# A minibinder for an actinomycete NADPH-dependent oxidoreductase

The target is an NADPH-dependent oxidoreductase from Actinomycetes, possibly a single domain of it.

Target sequence: MTDLRQHAPERMIPPTDPPSVPVTVLIGNPRRGSRTAAVARHVTGALRTGLAELGVRLGEPHPVDLAELGADLPSRLIAGTAAHAPLEQVLARVRGPGLLVVVSPTFKGSYTGLLKLFLDMLPREGLLPGTVAVPVMTAGWAQHRYVADAQLRPLLVELGAVVPVRGLAVLEEEFGDLDAAVAGWTTAAAPVLAAVLRSCQTPSVGPHRPAEPVPVHQPAQLR

Starting binder, 64 residues: MRRPRLDDEDLEYLEFAMSYLRNRIKYGGDPNNPTYRRLFEALAEVLREYSSDRNFIEFAEEFV

Structure prediction before any mutation:
Amino acid sequence: MTDLRQHAPERMIPPTDPPSVPVTVLIGNPRRGSRTAAVARHVTGALRTGLAELGVRLGEPHPVDLAELGADLPSRLIAGTAAHAPLEQVLARVRGPGLLVVVSPTFKGSYTGLLKLFLDMLPREGLLPGTVAVPVMTAGWAQHRYVADAQLRPLLVELGAVVPVRGLAVLEEEFGDLDAAVAGWTTAAAPVLAAVLRSCQTPSVGPHRPAEPVPVHQPAQLR
Amino acid sequence: MRRPRLDDEDLEYLEFAMSYLRNRIKYGGDPNNPTYRRLFEALAEVLREYSSDRNFIEFAEEFV
Repeated sequence: MTDLRQHAPERMIPPTDPPSVPVTVLIGNPRRGSRTAAVARHVTGALRTGLAELGVRLGEPHPVDLAELGADLPSRLIAGTAAHAPLEQVLARVRGPGLLVVVSPTFKGSYTGLLKLFLDMLPREGLLPGTVAVPVMTAGWAQHRYVADAQLRPLLVELGAVVPVRGLAVLEEEFGDLDAAVAGWTTAAAPVLAAVLRSCQTPSVGPHRPAEPVPVHQPAQLR
Repeated sequence: MRRPRLDDEDLEYLEFAMSYLRNRIKYGGDPNNPTYRRLFEALAEVLREYSSDRNFIEFAEEFV
């Protein structure tokens, strides 16, 4: 006689949870296995925990690590994404809506050129309405502590993101304990992010048809 | 109390995001998109909850 163990799930009637918030994590370092990718994981993990405590469930983070898209990524971007359906799908994922965590090392006082090239391939409309972004940068020097807000934030706002929290700079001296490095920032950021992300889960007032996507397409754009 | 405090710089970044949203609603190409209004109201609620500064509270109430 097989031992039938009664498995009573602890769950009560499932709560009527809102759907999870889509999360895309864009990592602009050209090198695989970078500390930038580690920072991205720790920031995203801290936000997932902090937002969950405030009633906002993040979905499974979808990483877009530019170092993992192949050494020929710059050539493929320049050739145009219409010829590369998987790259088109990656770009479409970054458009949102949802939470977009953008993480870049500081190269020459700014985000990487590879990150900028990738984002230049977004359509003219840029990011979709309802995209909430978090700018994160790593830096070797304390004087670059403001680079996330001085450089990366204006780019994300230009692309159409709402960036309602200060940017995060993680100094290389802090890499020994990334959980500690992100904790203070997360404490301040989480309640703001929870409020805006929760509002994105509320249905529209009425049926909304997208505006006709007919920007004037200039031949001078990147080909 | 365990609720985090937002310092004045945190509130200024939040206010900047609200100003951006106000401009998209007032002057943007899709004035009927309710998403920007929802985001603005969510941030206004945070300002009212986390600020005792009358200027921030007045800013949060102007758009409504």

The site combines the target's loops at P129–G130 and G160–R166 with helices carrying D149, R153, V157 and T187–C200. It is largely nonpolar, with charge at D149, R153 and R166. Nothing here has been tested in an assay: structures and binding effects alike are model predictions.

Each round changes the running best, initially the starting binder. Residues numbered above 64 are the target's; the rest are the binder's unless marked otherwise.

## Y13→H/L14→F/R38→K

In the binder's first helix, Y13 hydrogen-bonds to target D149 and lies against R153 and R166, while L14 touches V192. R38, in the second helix, touches T202.

Together the changes are predicted to weaken binding greatly. No reliable complex emerges, so contacts cannot show which is responsible.

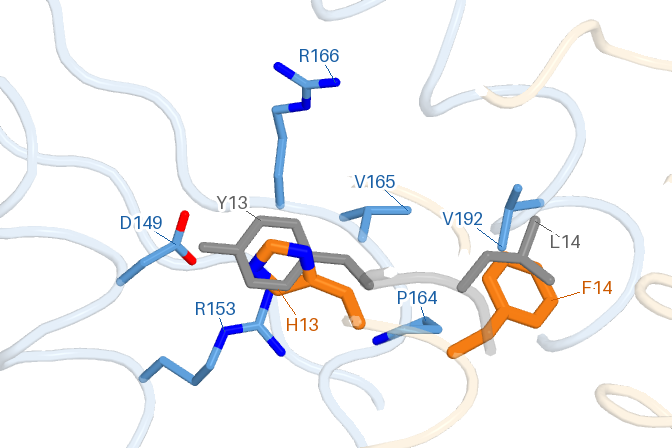
Y13→H and L14→F near target D149, R153, R166 and V192, with old side chains gray, new ones orange and target residues blue. The close-ups each come from a single predicted structure, whose polar contacts are dashed; a bond that most other predictions lack is treated as absent in the text.

## D7→K/D30→S/A42→I

Loop residue D7 forms a salt bridge with target R166, loop residue D30 grazes A211, and second-helix A42 rests on V196.

This mutant should bind less avidly than the running best. It docks differently, with I42 touching C200 and making a backbone hydrogen bond with S199, while K7 and S30 find no lasting partner. Reversing the charge beside R166 and adding bulk at 42 are both plausible costs.

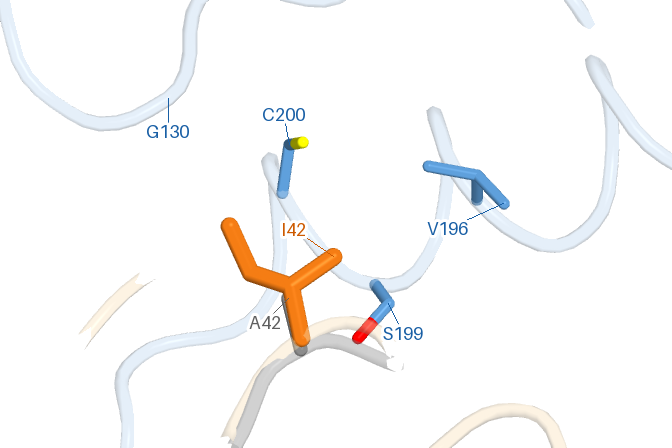
A42→I near target V196, S199 and C200, with the old binder overlaid on the new pose.

## Y13→Q/L43→S/Y50→F

Y13 hydrogen-bonds to target D149. On the second helix, L43 sits against P164 and V196, and Y50 against P191.

The variant is dropped, with far worse predicted binding. The model cannot place it with confidence. Small, polar serine may suit the nonpolar patch at 43 poorly, though the changes are not separated.

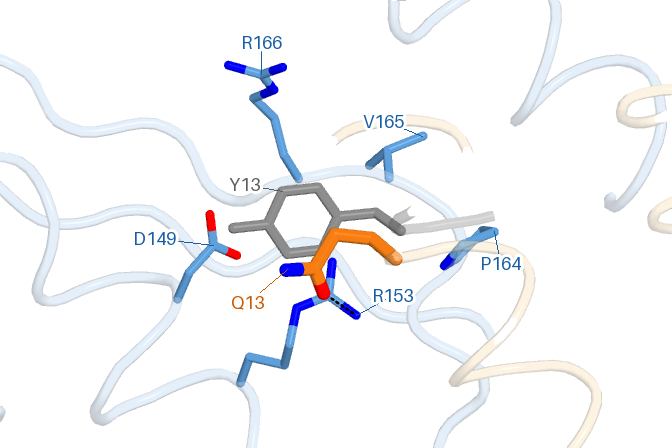
Y13→Q near target D149, R153 and R166.

## Y20→M/N33→I/L43→V

First-helix Y20 touches target V157, loop residue N33 has no regular partner, and L43 meets P164 and V196.

These changes have essentially no predicted effect and are not kept. M20 retains V157, I33 stays free and V43 only brushes V196. The binder shifts, losing contacts at A17 and Y50 while F16 and R24 reach V157, which may balance out.

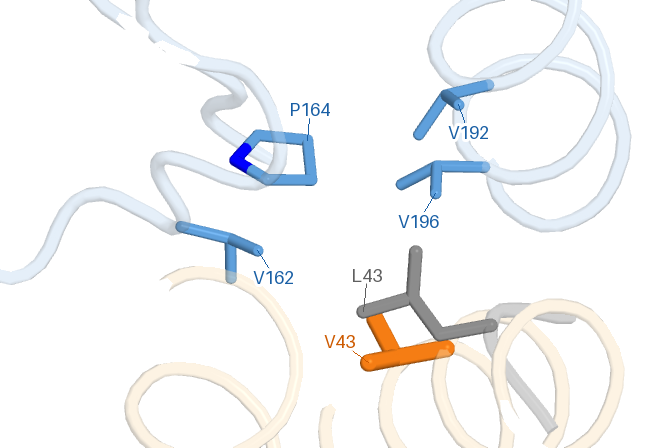
L43→V near target P164, V192 and V196.

## P4→A/T35→V/L39→M

P4, in the opening loop, touches target T187 and P191. On the second helix, T35 meets P129, and L39 meets V196 and C200.

The mutant should bind more avidly and becomes the running best. M39 keeps leucine's partners and adds G130 and V162, whereas V35 makes only light contacts and A4 none that last. Y20 also reaches V162 and hydrogen-bonds to the G160 backbone. Flexible methionine may fill this nonpolar hollow better, but it is not tested alone.

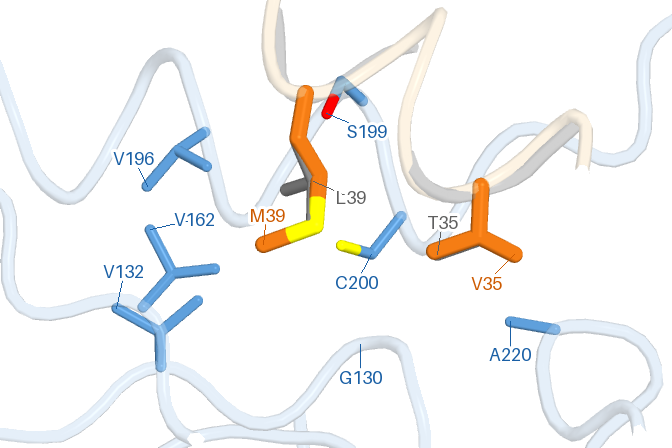
L39→M and T35→V near target G130, V162, V196 and C200.

## A17→V/Y20→A/A42→L

First-helix A17 lies against target P164, Y20 spans V157, G160 and V162, and A42 now faces A195.

The variant is discarded, as its computed binding is much worse. No trustworthy pose is found. Enlarging closely fitted alanines could push the helices off the target, and trimming Y20 could leave a gap.

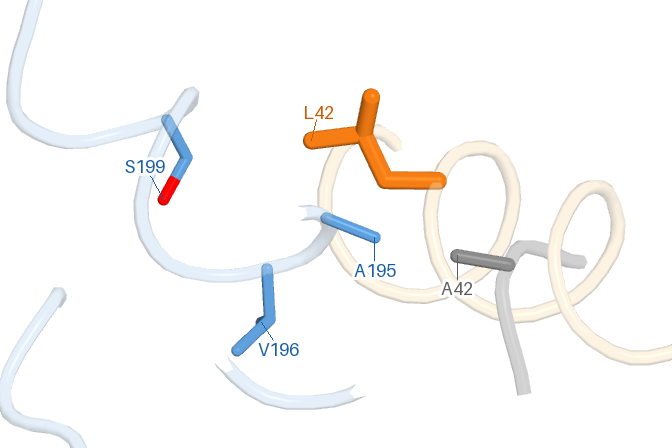
A42→L near target A195, V196 and S199.

## E9→D/L14→V/G29→D

On the first helix, E9 forms a salt bridge with target R166 and L14 touches V192. Loop residue G29 makes no lasting contact.

The changes improve predicted binding and are carried forward as the running best. D9 only skims R166, V14 keeps V192 and D29 stays free. V46 gains contact with V192 as L6 loses it. These contacts do not explain the gain, but the E9 bridge appears dispensable.

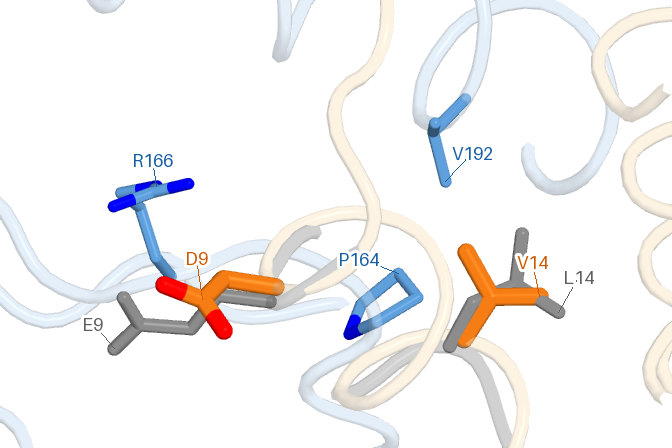
L14→V and E9→D near target P164, R166 and V192.

## D10→N/Y20→Q/L43→F

First-helix D10 forms a salt bridge with target R166, Y20 covers V157, G160 and V162, and L43 meets P164 and V196.

This mutant should bind less tightly than the running best. N10 loses the bridge and Q20 keeps only V157. F43 adds V162 and V192, but the binder shifts and V46 leaves V192. The missing charge or crowding by the ring may outweigh the extra contact.

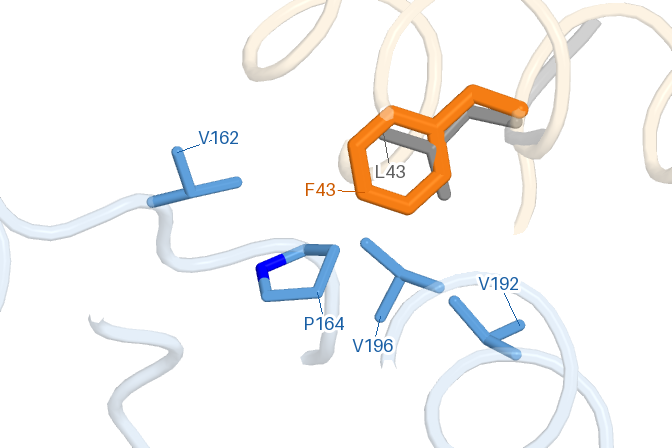
L43→F near target V162, P164, V192 and V196.

## L6→M/D10→R/Y13→F

Loop residue L6 grazes target A188, P191 and V192. D10 pairs with R166, and Y13 hydrogen-bonds to D149.

The variant is dropped, with far poorer modelled binding. In a shifted pose, M6 grazes T187, R10 meets A188, and F13 leaves D149 and R153 for W185, A188 and A189. Both D7 and position 10 lose their bridges to R166, although E12 forms one. Repulsion between R10 and R166 is a likely contributor.

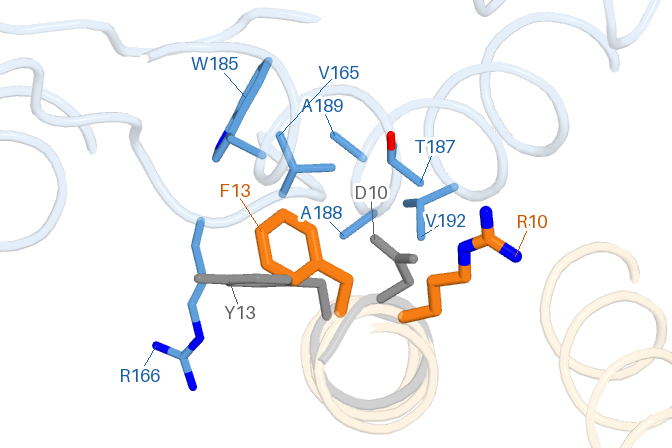
Y13→F and D10→R near target R166, W185 and A188, with the old binder overlaid on the new pose.

## N33→R/S52→A/R54→P

N33 lightly touches target P129. Loop residue S52 and third-helix R54 have no regular partners.

Predicted binding is about unchanged, so the running best stays. None of the new side chains holds a contact, and N32 meets P129 as the pose shifts. These positions probably tolerate change because they lie outside the main interface.

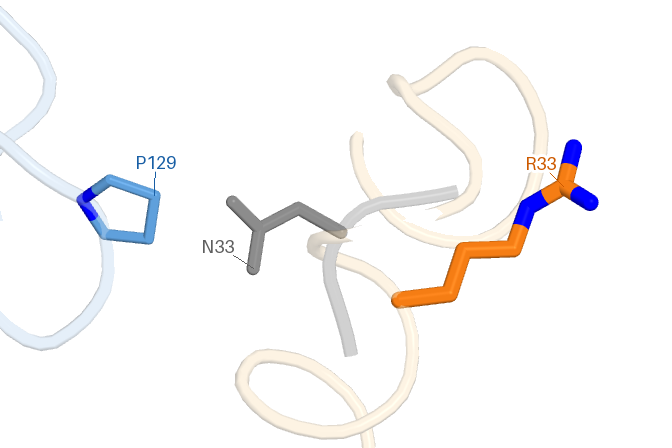
N33→R near target P129.

## N33→Y/A42→I/Y50→M

N33 brushes target P129, A42 rests on A195, and Y50 lies against P191.

The mutant should bind far less avidly than the running best. Y33 is free and M50 keeps P191. I42 touches A195 and V196, but the binder moves and M39 loses V196 and C200. Bulk at 42 may pry the second helix away, consistent with both earlier enlargements there.

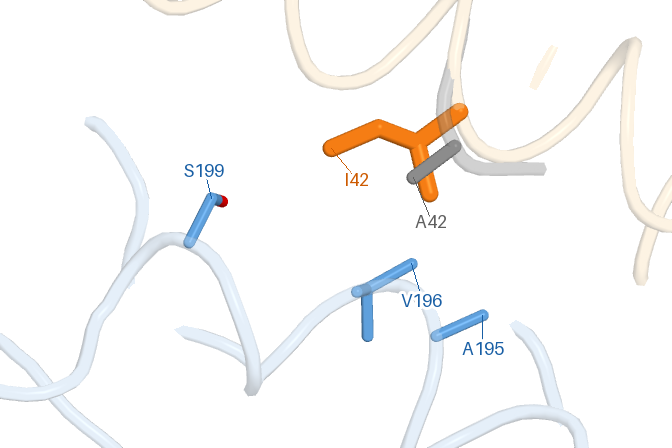
A42→I near target A195, V196 and S199.

## R5→G/Y20→Q/Y50→M

Loop residue R5 skims target A188, Y20 spans V157, G160 and V162, and Y50 meets P191.

The variant brings no predicted gain or loss and is set aside. G5 still skims A188, M50 holds P191, and Q20 keeps V157 while R24 takes over G160. Since Q20 and M50 are tolerated here, their companion changes probably explain the earlier losses.

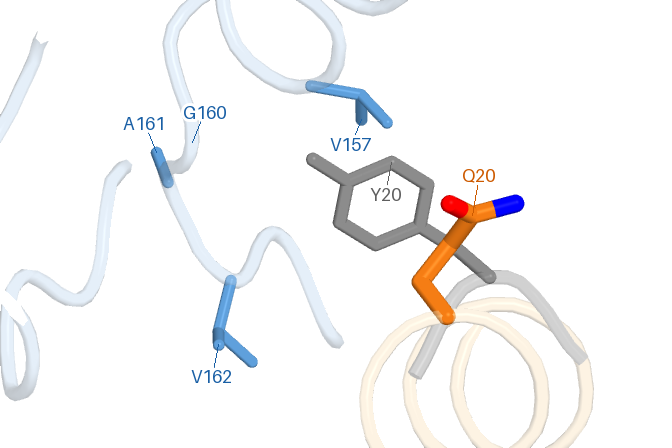
Y20→Q near target V157, G160 and V162.

## Y13→T/R38→A/Y50→F

Y13 hydrogen-bonds to target D149 and touches R153, V165 and R166. R38 now hydrogen-bonds to the S199 backbone, and Y50 meets P191.

The changes leave computed binding much the same and are not adopted. T13 lies against P164, V165 and R166, A38 touches S199, F50 keeps P191, and L6 regains V192. Neither lost hydrogen bond seems essential, so losing the one to D149 is unlikely to explain the earlier position 13 results by itself.

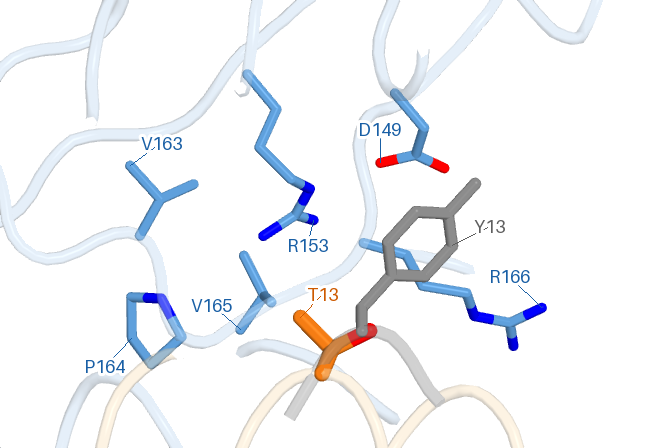
Y13→T near target D149, P164, V165 and R166.

## M1→L/V35→S/R38→V

M1, at the binder's tip, has no lasting contact. V35 touches target P129 and C200, and R38 bonds to the S199 backbone.

This mutant is expected to bind less avidly than the running best. L1 grazes the target's L54, V38 touches S199, and S35 merely brushes G130. As alanine is tolerated at 38, lost nonpolar contact at 35 is a reasonable suspect, though branched valine may also suit the helix poorly.

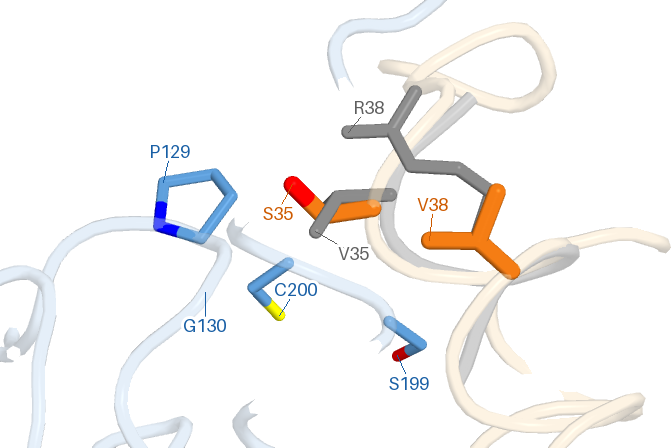
R38→V and V35→S near target P129, G130, S199 and C200.

## M1→I/R24→Y/D29→W

M1 and D29 have no regular partners, and first-helix R24 grazes target G160.

The variant shows no real gain or loss in predicted binding and is not kept. In a shifted pose, I1 touches the target's E53, W29 meets R124 and E125, and Y24 touches G160 and hydrogen-bonds to the V157 and A161 backbones. These rim contacts may only offset the cost of burying polar surface.

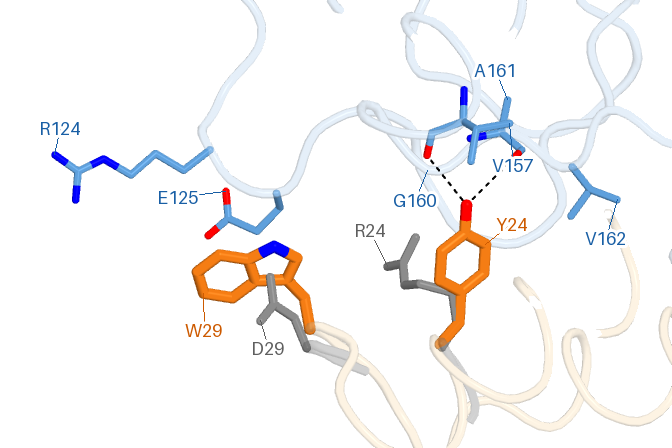
D29→W and R24→Y near target R124, E125, V157 and A161, with the old binder overlaid on the new pose.

## L6→V/D9→Y/V46→K

L6 lightly touches target A188, P191 and V192, D9 skims R166, and second-helix V46 rests on V192.

The changes weaken predicted binding and are dropped. V6 loses contact, Y9 still skims R166, and K46 lies against P191 and V192 as Y50 moves from P191 to V192. An unpaired charge on this nonpolar patch is one likely cost.

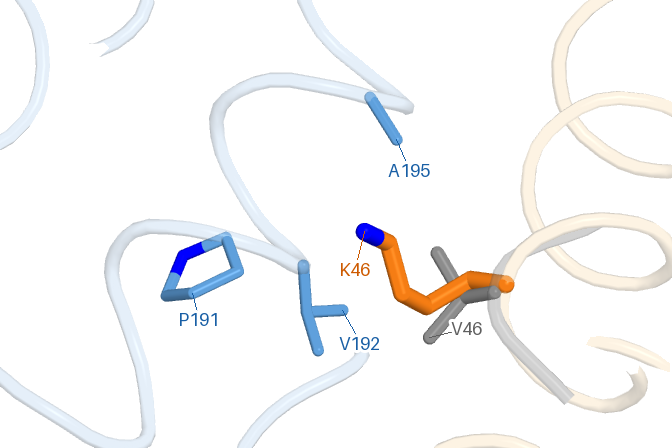
V46→K near target P191, V192 and A195.

## The overall best design

The best design carries P4→A/T35→V/L39→M and E9→D/L14→V/G29→D. It is predicted to bind far better than the start, with a confidently modelled interface in which A4 touches target T187 and P191.

Final sequence: MRRARLDDDDLEYVEFAMSYLRNRIKYGDDPNNPVYRRMFEALAEVLREYSSDRNFIEFAEEFV

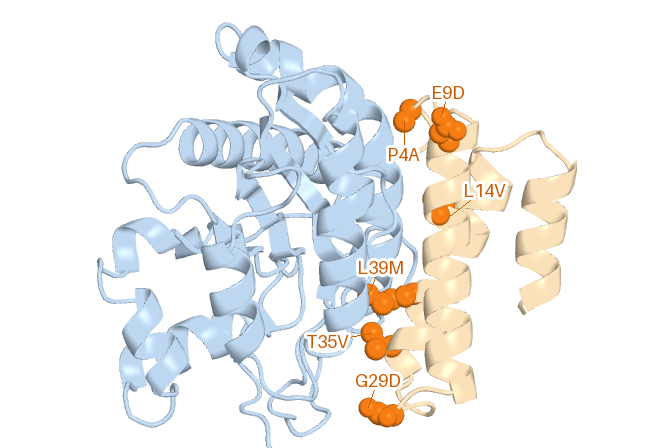
The whole final complex, with the target pale blue, the binder pale orange and side chains that differ from the start as orange spheres.

## What this target wants

The predictions favor two helices laid across the target's nonpolar face, though changes always come in groups, so single-position preferences are inferences. Binder V14, L21, V35, M39, L43 and V46 supply medium-sized hydrophobic side chains, with methionine at 39 reaching from G130 and V162 to V196 and C200. Alanines at 17 and 42 allow a close approach to P164 and A195. Acidic D7 and D10 pair with R166.

Tyrosines at 13, 20 and 50 also carry the interface but have tolerated substitutes: threonine at 13, methionine or glutamine at 20, and phenylalanine or methionine at 50. Histidine, glutamine and phenylalanine at 13 appear only in much poorer designs.

The predictions argue against bulk at 42, neutral or positive replacements at 7 and 10, and serine or lysine at the nonpolar positions 35, 43 and 46. Extra contacts around the rim bring no predicted gain.